# Fitting a minibinder to a gamma carbonic anhydrase family protein

The starting design, a 63-residue minibinder, laid its first and third helices against a helical surface of a gamma carbonic anhydrase family protein from Flavobacteriaceae.

Target sequence: MKKQENNSYIHSSSFIYGNCKIDSKSSVWPLVVMRAEDHHILINEQTNIQDGTIIHVGYRHPVIIGKNCTVGHKVLIHGAIIGNDCVIGSGAMILDGAIIEDGCVVEAGAIIREGEIVKNTLGKQAFEQTIKNRFLSLMYYENAKAYAEGNYRLWSEPEFKKQQKKVLIEMMMEAKNQNEKSTF

Starting binder: GLAEIFDLFLRWVWPNLSPEDRAIAEDVQAKLRAAGDNPSPEVKQEFEDFILRNVDAVFVGLR

A model of the two together, with the target as the first chain:
């Protein structure tokens, strides 16, 4: 992992061509390919793109991935828009004009067809899934920092686990308070 | 309160808990529900210790 000036992290084995923007706290893991010839690729803040994923713009279709997303291993994203706080399962294929709404989990190996809209149908439970997805994205941001420093075992460190417990409790408490206020 | 937060955490980790850890979870859950909005420092510590022990299980199955 190499730390960029904007505090993003890109592995040297990944290839990024054309109009690509990778925002702060985001990470691009080994063997990722991004190609943006006709449109742009935007990876919003604290989003991680896992090993072997391929991202390519489509004809008249950019690729935009929202904040706090985890894109799993060996995913194909071709000309699609992904909202905030999403998890894209390993081996999924997301095709031109597809839209994944905020807070969604796309199952491993799923095929999201051209123009398909994956809606978030969780209702009140949407906060629960959003917290989990956002916590995962934060864990990958911390791991990218550790990799940049030559530490490949951060998640096994006792002090890191204590910090993550504290962060998770705070996130769950904040989400509960916000959900209670929104029902007034 | 802490009981609702604990219930949420259990929904995430339950499939990966051992039978022993499930028994501990049920005991902590019962104590939190009985305490309502005013759990003792000891019950709060049991809550935090359980989360620390099982925080890694939140990520099992994610890719």
């Amino acid at each position: 992992m190499k730390k960029q000036e904007n505090n993003s992290y890109i592995h040297s084995s990944s290839f990024i061509y054309g109009n690509c923007k990778i925002d702060s706290k985001s990470s691009v893991w080994p063997l990722v390919v991004m190609r943006a010839e006709d449109h742009h690729i935007l990876i919003n803040e604290q989003t991680n793109i896992q090993d072997g994923t391929i991202i390519h713009v489509g004809y008249r279709h950019p690729v935009i991935i929202g904040k706090n997303c985890t894109v799993g291993h060996k995913v194909l994203i071709h000309g699609a828009i992904i909202g905030n706080d999403c998890v894209i399962g390993s081996g999924a294929m997301i095709l031109d004009g597809a839209i994944i709404e905020d807070g969604c989990v796309v199952e491993a190996g799923a095929i999201i067809r051209e123009g398909e809209i994956v809606k978030n149908t969780l209702g009140k439970q949407a906060f629960e899934q959003t917290i989990k997805n956002r916590f995962l994205s934060l864990m990958y941001y911390e791991n990218a920092k550790a990799y940049a420093e030559g530490n490949y075992r951060l998640w096994s460190e006792p002090e890191f686990k204590k910090q993550q417990k504290k962060v998770l409790i705070e996130m769950m408490m904040e989400a509960k308070n916000q959900n209670e206020k929104s029902t007034f | 309160g802490l009981a609702e937060i604990f219930d949420l955490f259990l929904r995430w980790v339950w499939p990966n808990l051992s039978p022993e850890d499930r028994a501990i979870a049920e005991d902590v859950q019962a104590k939190l529900r009985a305490a309502g909005d005013n759990p003792s420092p000891e019950v709060k510590q049991e809550f935090e210790d359980f989360i620390l022990r099982n925080v890694d299980a939140v990520f099992v199955g994610l890719r």

Helix 1 covered the target's Ile131, Leu168 and Met172, while helix 3 ran past Phe135, Lys161, Lys162 and Lys165. All structures and effects on binding here came from computational prediction, not measurement. Each variant was compared with its parent, the best design up to that point.

## Helix 3 and the lysine cluster

The first variant was p.Arg11Lys/p.Leu52Lys. The binder's Arg11 had formed a salt bridge with the target's Glu128, and Leu52 had rested against Lys161, Lys162 and Lys165. The pair was predicted to be deleterious. Lys11 kept the bridge, but Lys52 lost touch with Lys161, plausibly because its positive charge was repelled by the target's lysines.

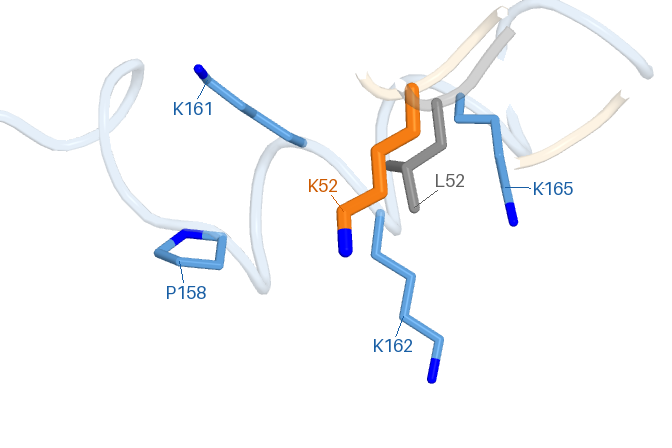
The p.Leu52Lys replacement near Lys161, Lys162 and Lys165, with the old side chain gray, the new one orange and target residues blue. Dashes in these pictures mark polar contacts in a single prediction; some don't hold up in repeat predictions, and the text doesn't count them.

Next, p.Arg11Lys/p.Arg63Ala repeated the change opposite Glu128 and shortened the binder's last residue, which had no consistent partner. This was predicted to be neutral, so the parent stayed. Ala63 made a backbone hydrogen bond to the target's Ser90, while the binder's Trp12 lost Glu128. Lys11 again held its bridge, suggesting that Lys52 had caused the earlier setback.

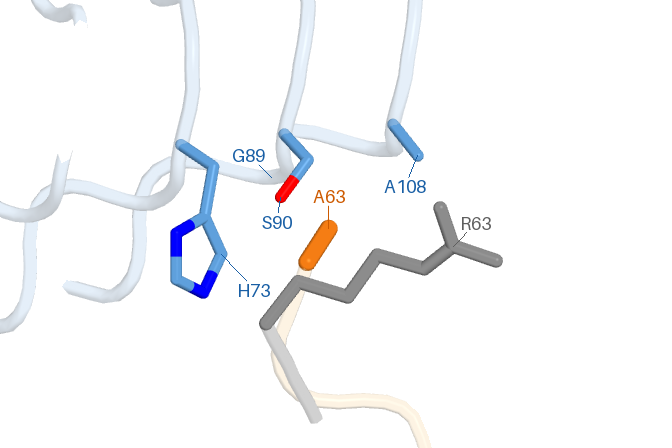
The p.Arg63Ala replacement near the target's His73, Gly89, Ser90 and Ala108.

In p.Glu48Asn/p.Leu52Ala, the binder gave up both Glu48, salt-bridged to the target's Lys165, and the leucine lying across the lysine cluster. The result was computed to be unfavorable. Asn48 only grazed Lys165 and Ile169, and Ala52 reached Lys165 alone. Lost charge pairing and reduced coverage could both have contributed.

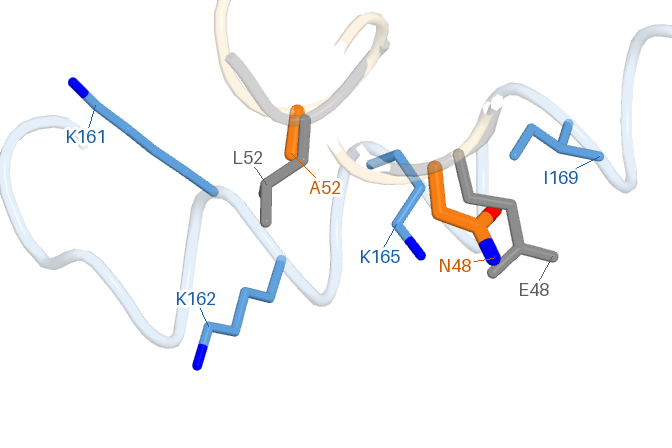
The p.Glu48Asn/p.Leu52Ala replacements facing the target's Lys161, Lys162, Lys165 and Ile169.

The variant p.Gln29Arg/p.Leu52Glu changed that leucine again, along with Gln29 on helix 2, which had no regular target contact. It was predicted to be beneficial and became the parent. Glu52 kept the leucine's contacts and added a salt bridge to Lys165, while Arg29 stayed out of the interface. An acid among lysines was the likelier source of the gain, although neither replacement was tested alone.

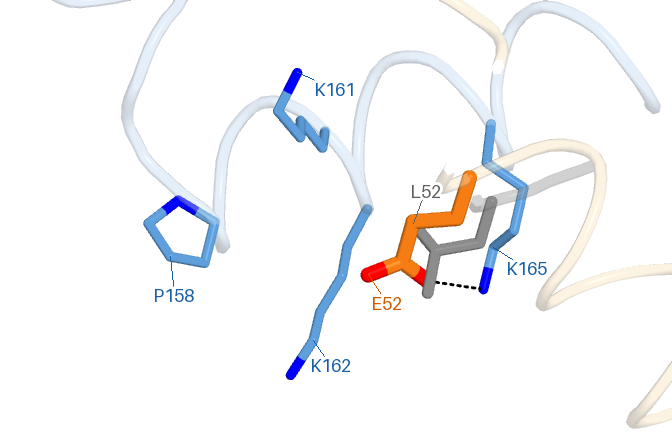
The p.Leu52Glu replacement beside the target's Lys161, Lys162 and Lys165.

## Helix 1 and the acidic side chains

Before p.Trp12Leu/p.Glu48Asp, the parent's Trp12 touched the target's Ile131, Lys132, Leu168 and Met172, and Glu48 paired with Lys165. The variant was expected to be a stronger binder and was carried forward. Leu12 contacted Glu128, Ile131, Lys132 and Met172, with a backbone hydrogen bond to Lys132, and the binder's Leu8 gained Phe127 and Ile131. Since Asp48 lost the salt bridge, the benefit probably came from helix 1 seating better without the bulky tryptophan.

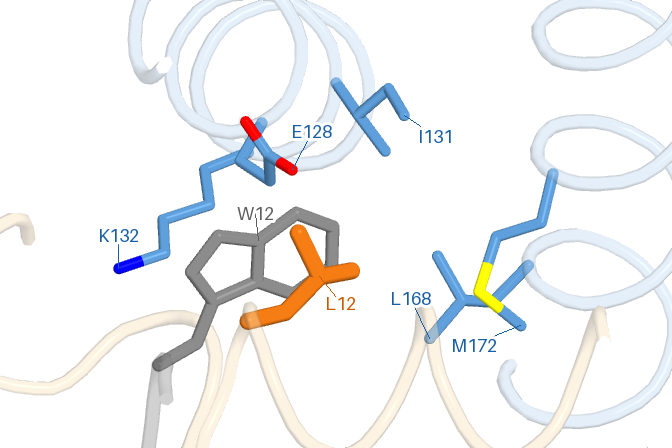
The p.Trp12Leu replacement among the target's Glu128, Ile131, Lys132, Leu168 and Met172.

With p.Glu4Asp/p.Asp48Glu, one acid was shortened and another lengthened. Glu4 had been salt-bridged to the target's Lys176, whereas Asp48 had only brushed Lys165 and Ile169. The exchange was computed to be favorable, making this the new parent. Asp4 still touched Lys176 without the bridge, and the restored Glu48 paired with Lys165 again. Glutamate's extra reach may have mattered more at position 48.

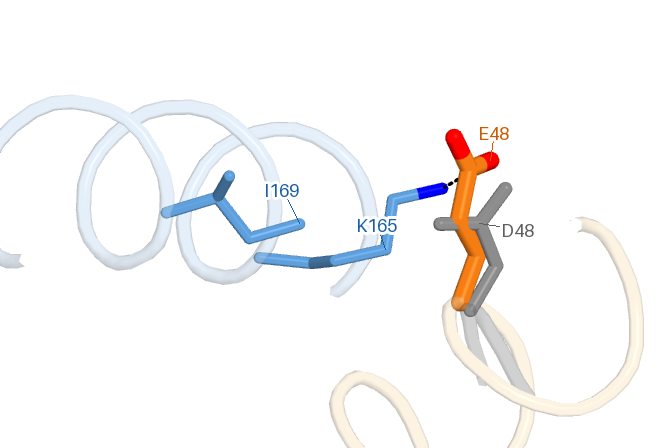
The p.Asp48Glu replacement next to the target's Lys165 and Ile169.

## The nonpolar contacts of both helices and the tail

In the parent of p.Val55Pro/p.Leu62Gln, Val55 met the target's Phe135 and Gln164, and Leu62, in the tail, met Val87, Lys132 and Leu136. The variant was predicted to be strongly deleterious. It could not be placed reliably on the target. Proline may have distorted helix 3, and glutamine may have been too polar for Val87 and Leu136.

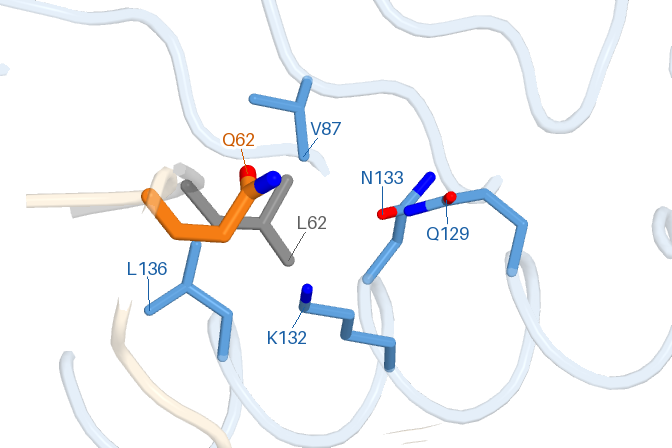
The p.Leu62Gln replacement near the target's Val87, Lys132 and Leu136.

On helix 1, p.Leu8Tyr/p.Leu12Thr replaced Leu8, which sat against the target's Phe127, Ile131 and Met172, and Leu12, which lay along Glu128, Ile131 and Lys132. A much weaker binder was expected. No dependable binding arrangement emerged. Tyrosine may have crowded the patch, while threonine offered less nonpolar surface and favors helices less.

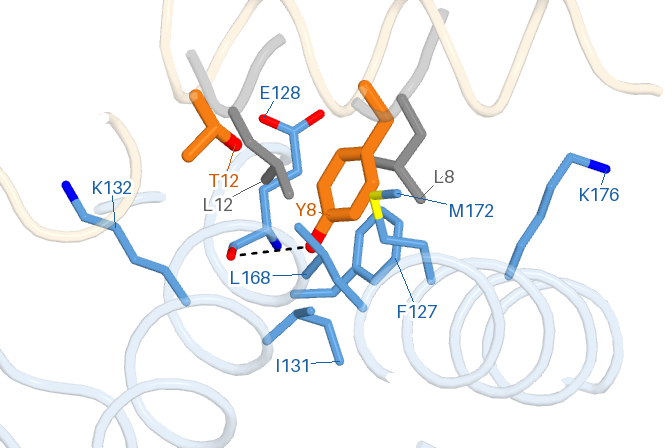
The p.Leu8Tyr/p.Leu12Thr replacements facing the target's Phe127, Glu128, Ile131, Lys132 and Met172.

Aromatic rings entered both ends of the binder in p.Ile5Phe/p.Leu62Phe. Ile5 had touched the target's Met172 and Met173, and Leu62 had touched Val87, Lys132 and Leu136. The prediction was highly unfavorable. Phe5 added Lys176 and Phe62 traded Lys132 for Val105, but the binder's Phe47 lost Ile169 and Glu48 no longer nestled against Lys165. The rings may have nudged helix 3 out of place.

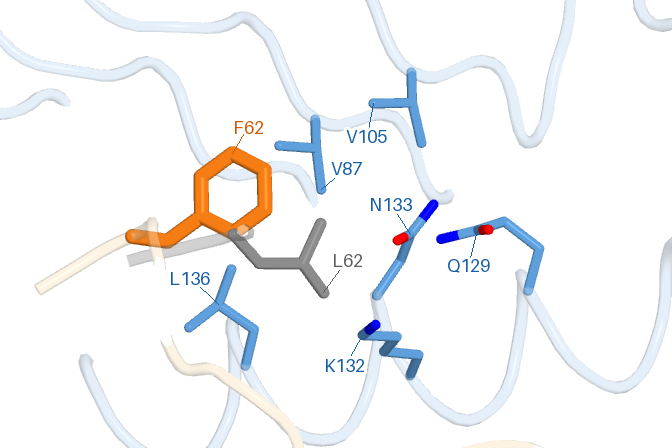
The p.Leu62Phe replacement near the target's Val87, Val105, Lys132 and Leu136.

The variant p.Leu12Phe/p.Val55Ala enlarged the leucine beside the target's Ile131 and Lys132 and trimmed the valine against Phe135 and Gln164. It was computed to be very unfavorable. Phe12 reached Met172 but lacked the backbone hydrogen bond, and Ala55 merely skimmed Leu168. The binder's Leu8 also lost Ile131, and Glu52 lost Lys161, suggesting a shifted fit along both helices.

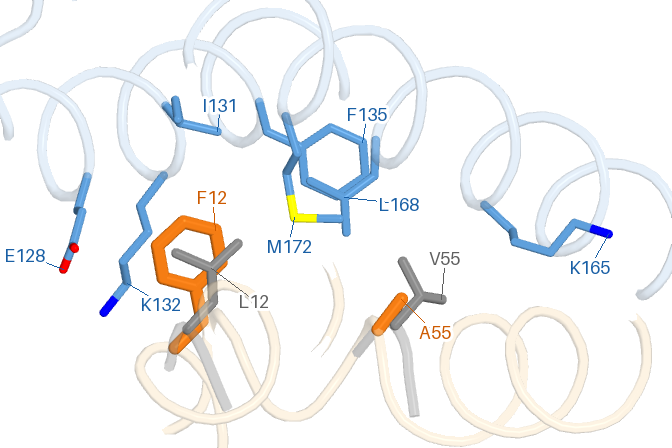
The p.Leu12Phe/p.Val55Ala replacements near the target's Ile131, Lys132, Phe135 and Leu168.

## The Ile131 patch and the Lys165 region

In p.Leu8Gly/p.Glu52Leu, the side chain against the target's Phe127, Ile131 and Met172 was removed, and an acid bridging to Lys165 reverted to leucine. These replacements were predicted to be markedly deleterious. Gly8 made only glancing contact with Glu128 and Met172, and Leu52 touched the lysines without a salt bridge. An uncovered nonpolar patch and a lost charge pair were both plausible costs.

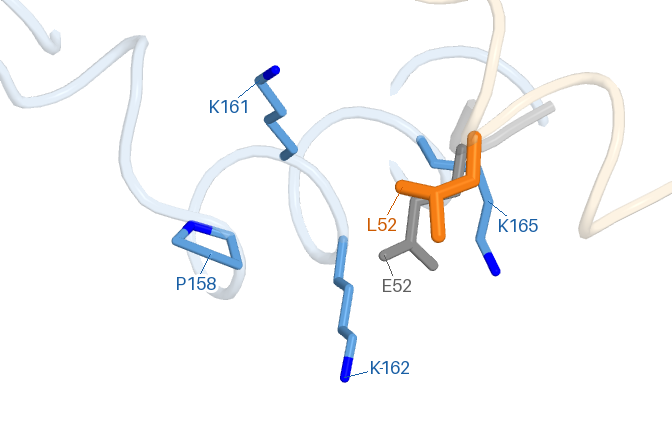
The p.Glu52Leu replacement beside the target's Lys161, Lys162 and Lys165.

The leucines flanking the target's Ile131 changed together again in p.Leu8Lys/p.Leu12Phe. This variant was expected to bind far more weakly. Its position on the target was uncertain, leaving no contacts to interpret. A charge facing Phe127 and Met172 was probably costly, and the ring at position 12 may have added crowding.

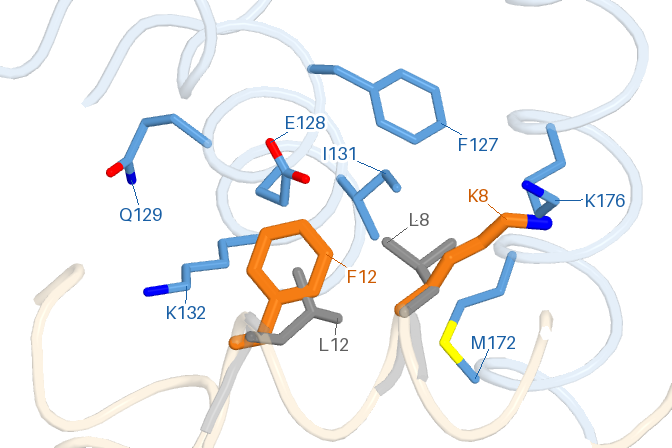
The p.Leu8Lys/p.Leu12Phe variant overlaid on the parent's pose, near the target's Phe127, Ile131, Lys132 and Met172.

Both glutamates paired with the target's Lys165 were replaced in p.Glu48Asp/p.Glu52Pro. The effect was computed to be strongly unfavorable. Asp48 did form a salt bridge this time, but Pro52 could not, and it also lost Lys162. Further along, the binder's Val55 lost Gln164 and Val58 lost Phe135, consistent with proline disturbing helix 3.

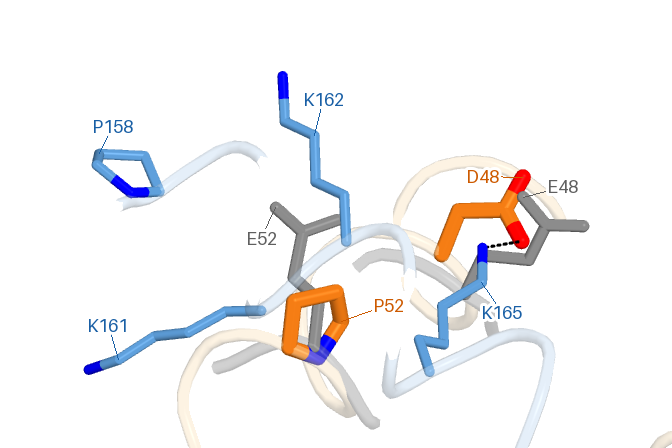
The p.Glu48Asp/p.Glu52Pro replacements facing the target's Lys161, Lys162 and Lys165.

For p.Phe9Val/p.Glu52Leu, the outgoing residues were Phe9, against the target's Leu168 and Met172, and Glu52, in the lysine cluster. A far weaker binder was predicted. The model found no convincing placement. Valine may have left a gap under helix 1, compounding the loss of the acid.

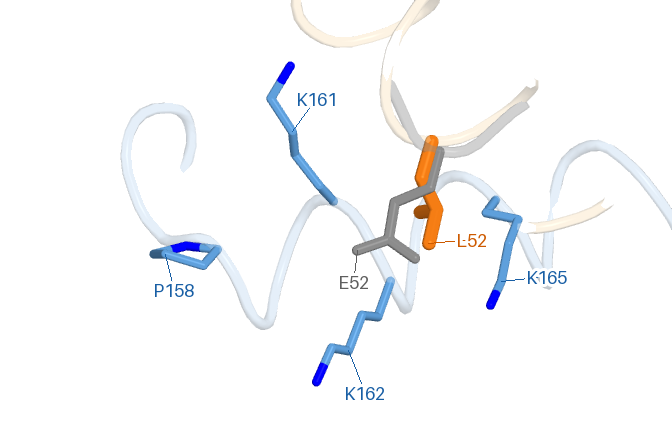
The p.Glu52Leu replacement near the target's Lys161, Lys162 and Lys165, with the variant overlaid on the parent's pose.

The variant p.Leu8Trp/p.Ile51Gln altered Leu8, on the Phe127 and Ile131 patch, and Ile51, which leaned on the target's Lys165 and Ile169. It was predicted to be severely deleterious. The complex could not be modelled with confidence. Tryptophan may have been too large for its site, and glutamine too polar beside Ile169.

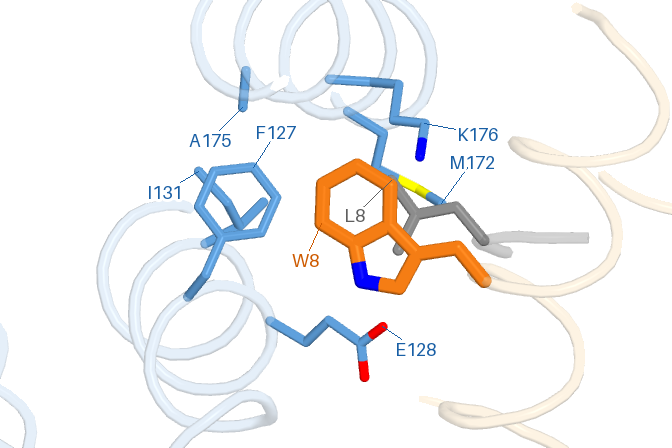
The p.Leu8Trp replacement near the target's Phe127, Ile131, Met172 and Lys176.

## What the target wants

The best design overall was p.Glu4Asp/p.Trp12Leu/p.Gln29Arg/p.Leu52Glu relative to the start. It was expected to be a much stronger binder, and its interface was modelled with confidence.

Final binder: GLADIFDLFLRLVWPNLSPEDRAIAEDVRAKLRAAGDNPSPEVKQEFEDFIERNVDAVFVGLR

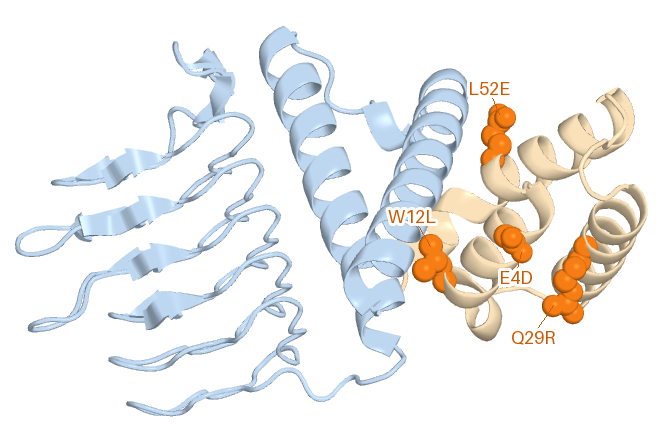
The final complex, with the target pale blue, the binder pale orange and side chains that differ from the start shown as orange spheres.

The predictions favored medium-sized nonpolar side chains on helix 1, with Ile5, Leu8 and Leu12, alongside the aromatic Phe9, covering the target's surface from Phe127 and Ile131 to Met172 and Met173. The binder's Phe47 and Ile51 covered Ile169, while Val55, Val58, Phe59 and Leu62 covered the area around Phe135 and Leu136. Charges were best matched by glutamates at binder positions 48 and 52 facing Lys165, with Asp56 opposite Lys161 and a basic residue at position 11 opposite Glu128.

Because replacements came in pairs, individual penalties remained uncertain. Still, the predictions argued against positive charge at position 52, proline in helix 3, aromatic bulk at positions 5, 8, 12 and 62, and small or polar side chains at the nonpolar contacts.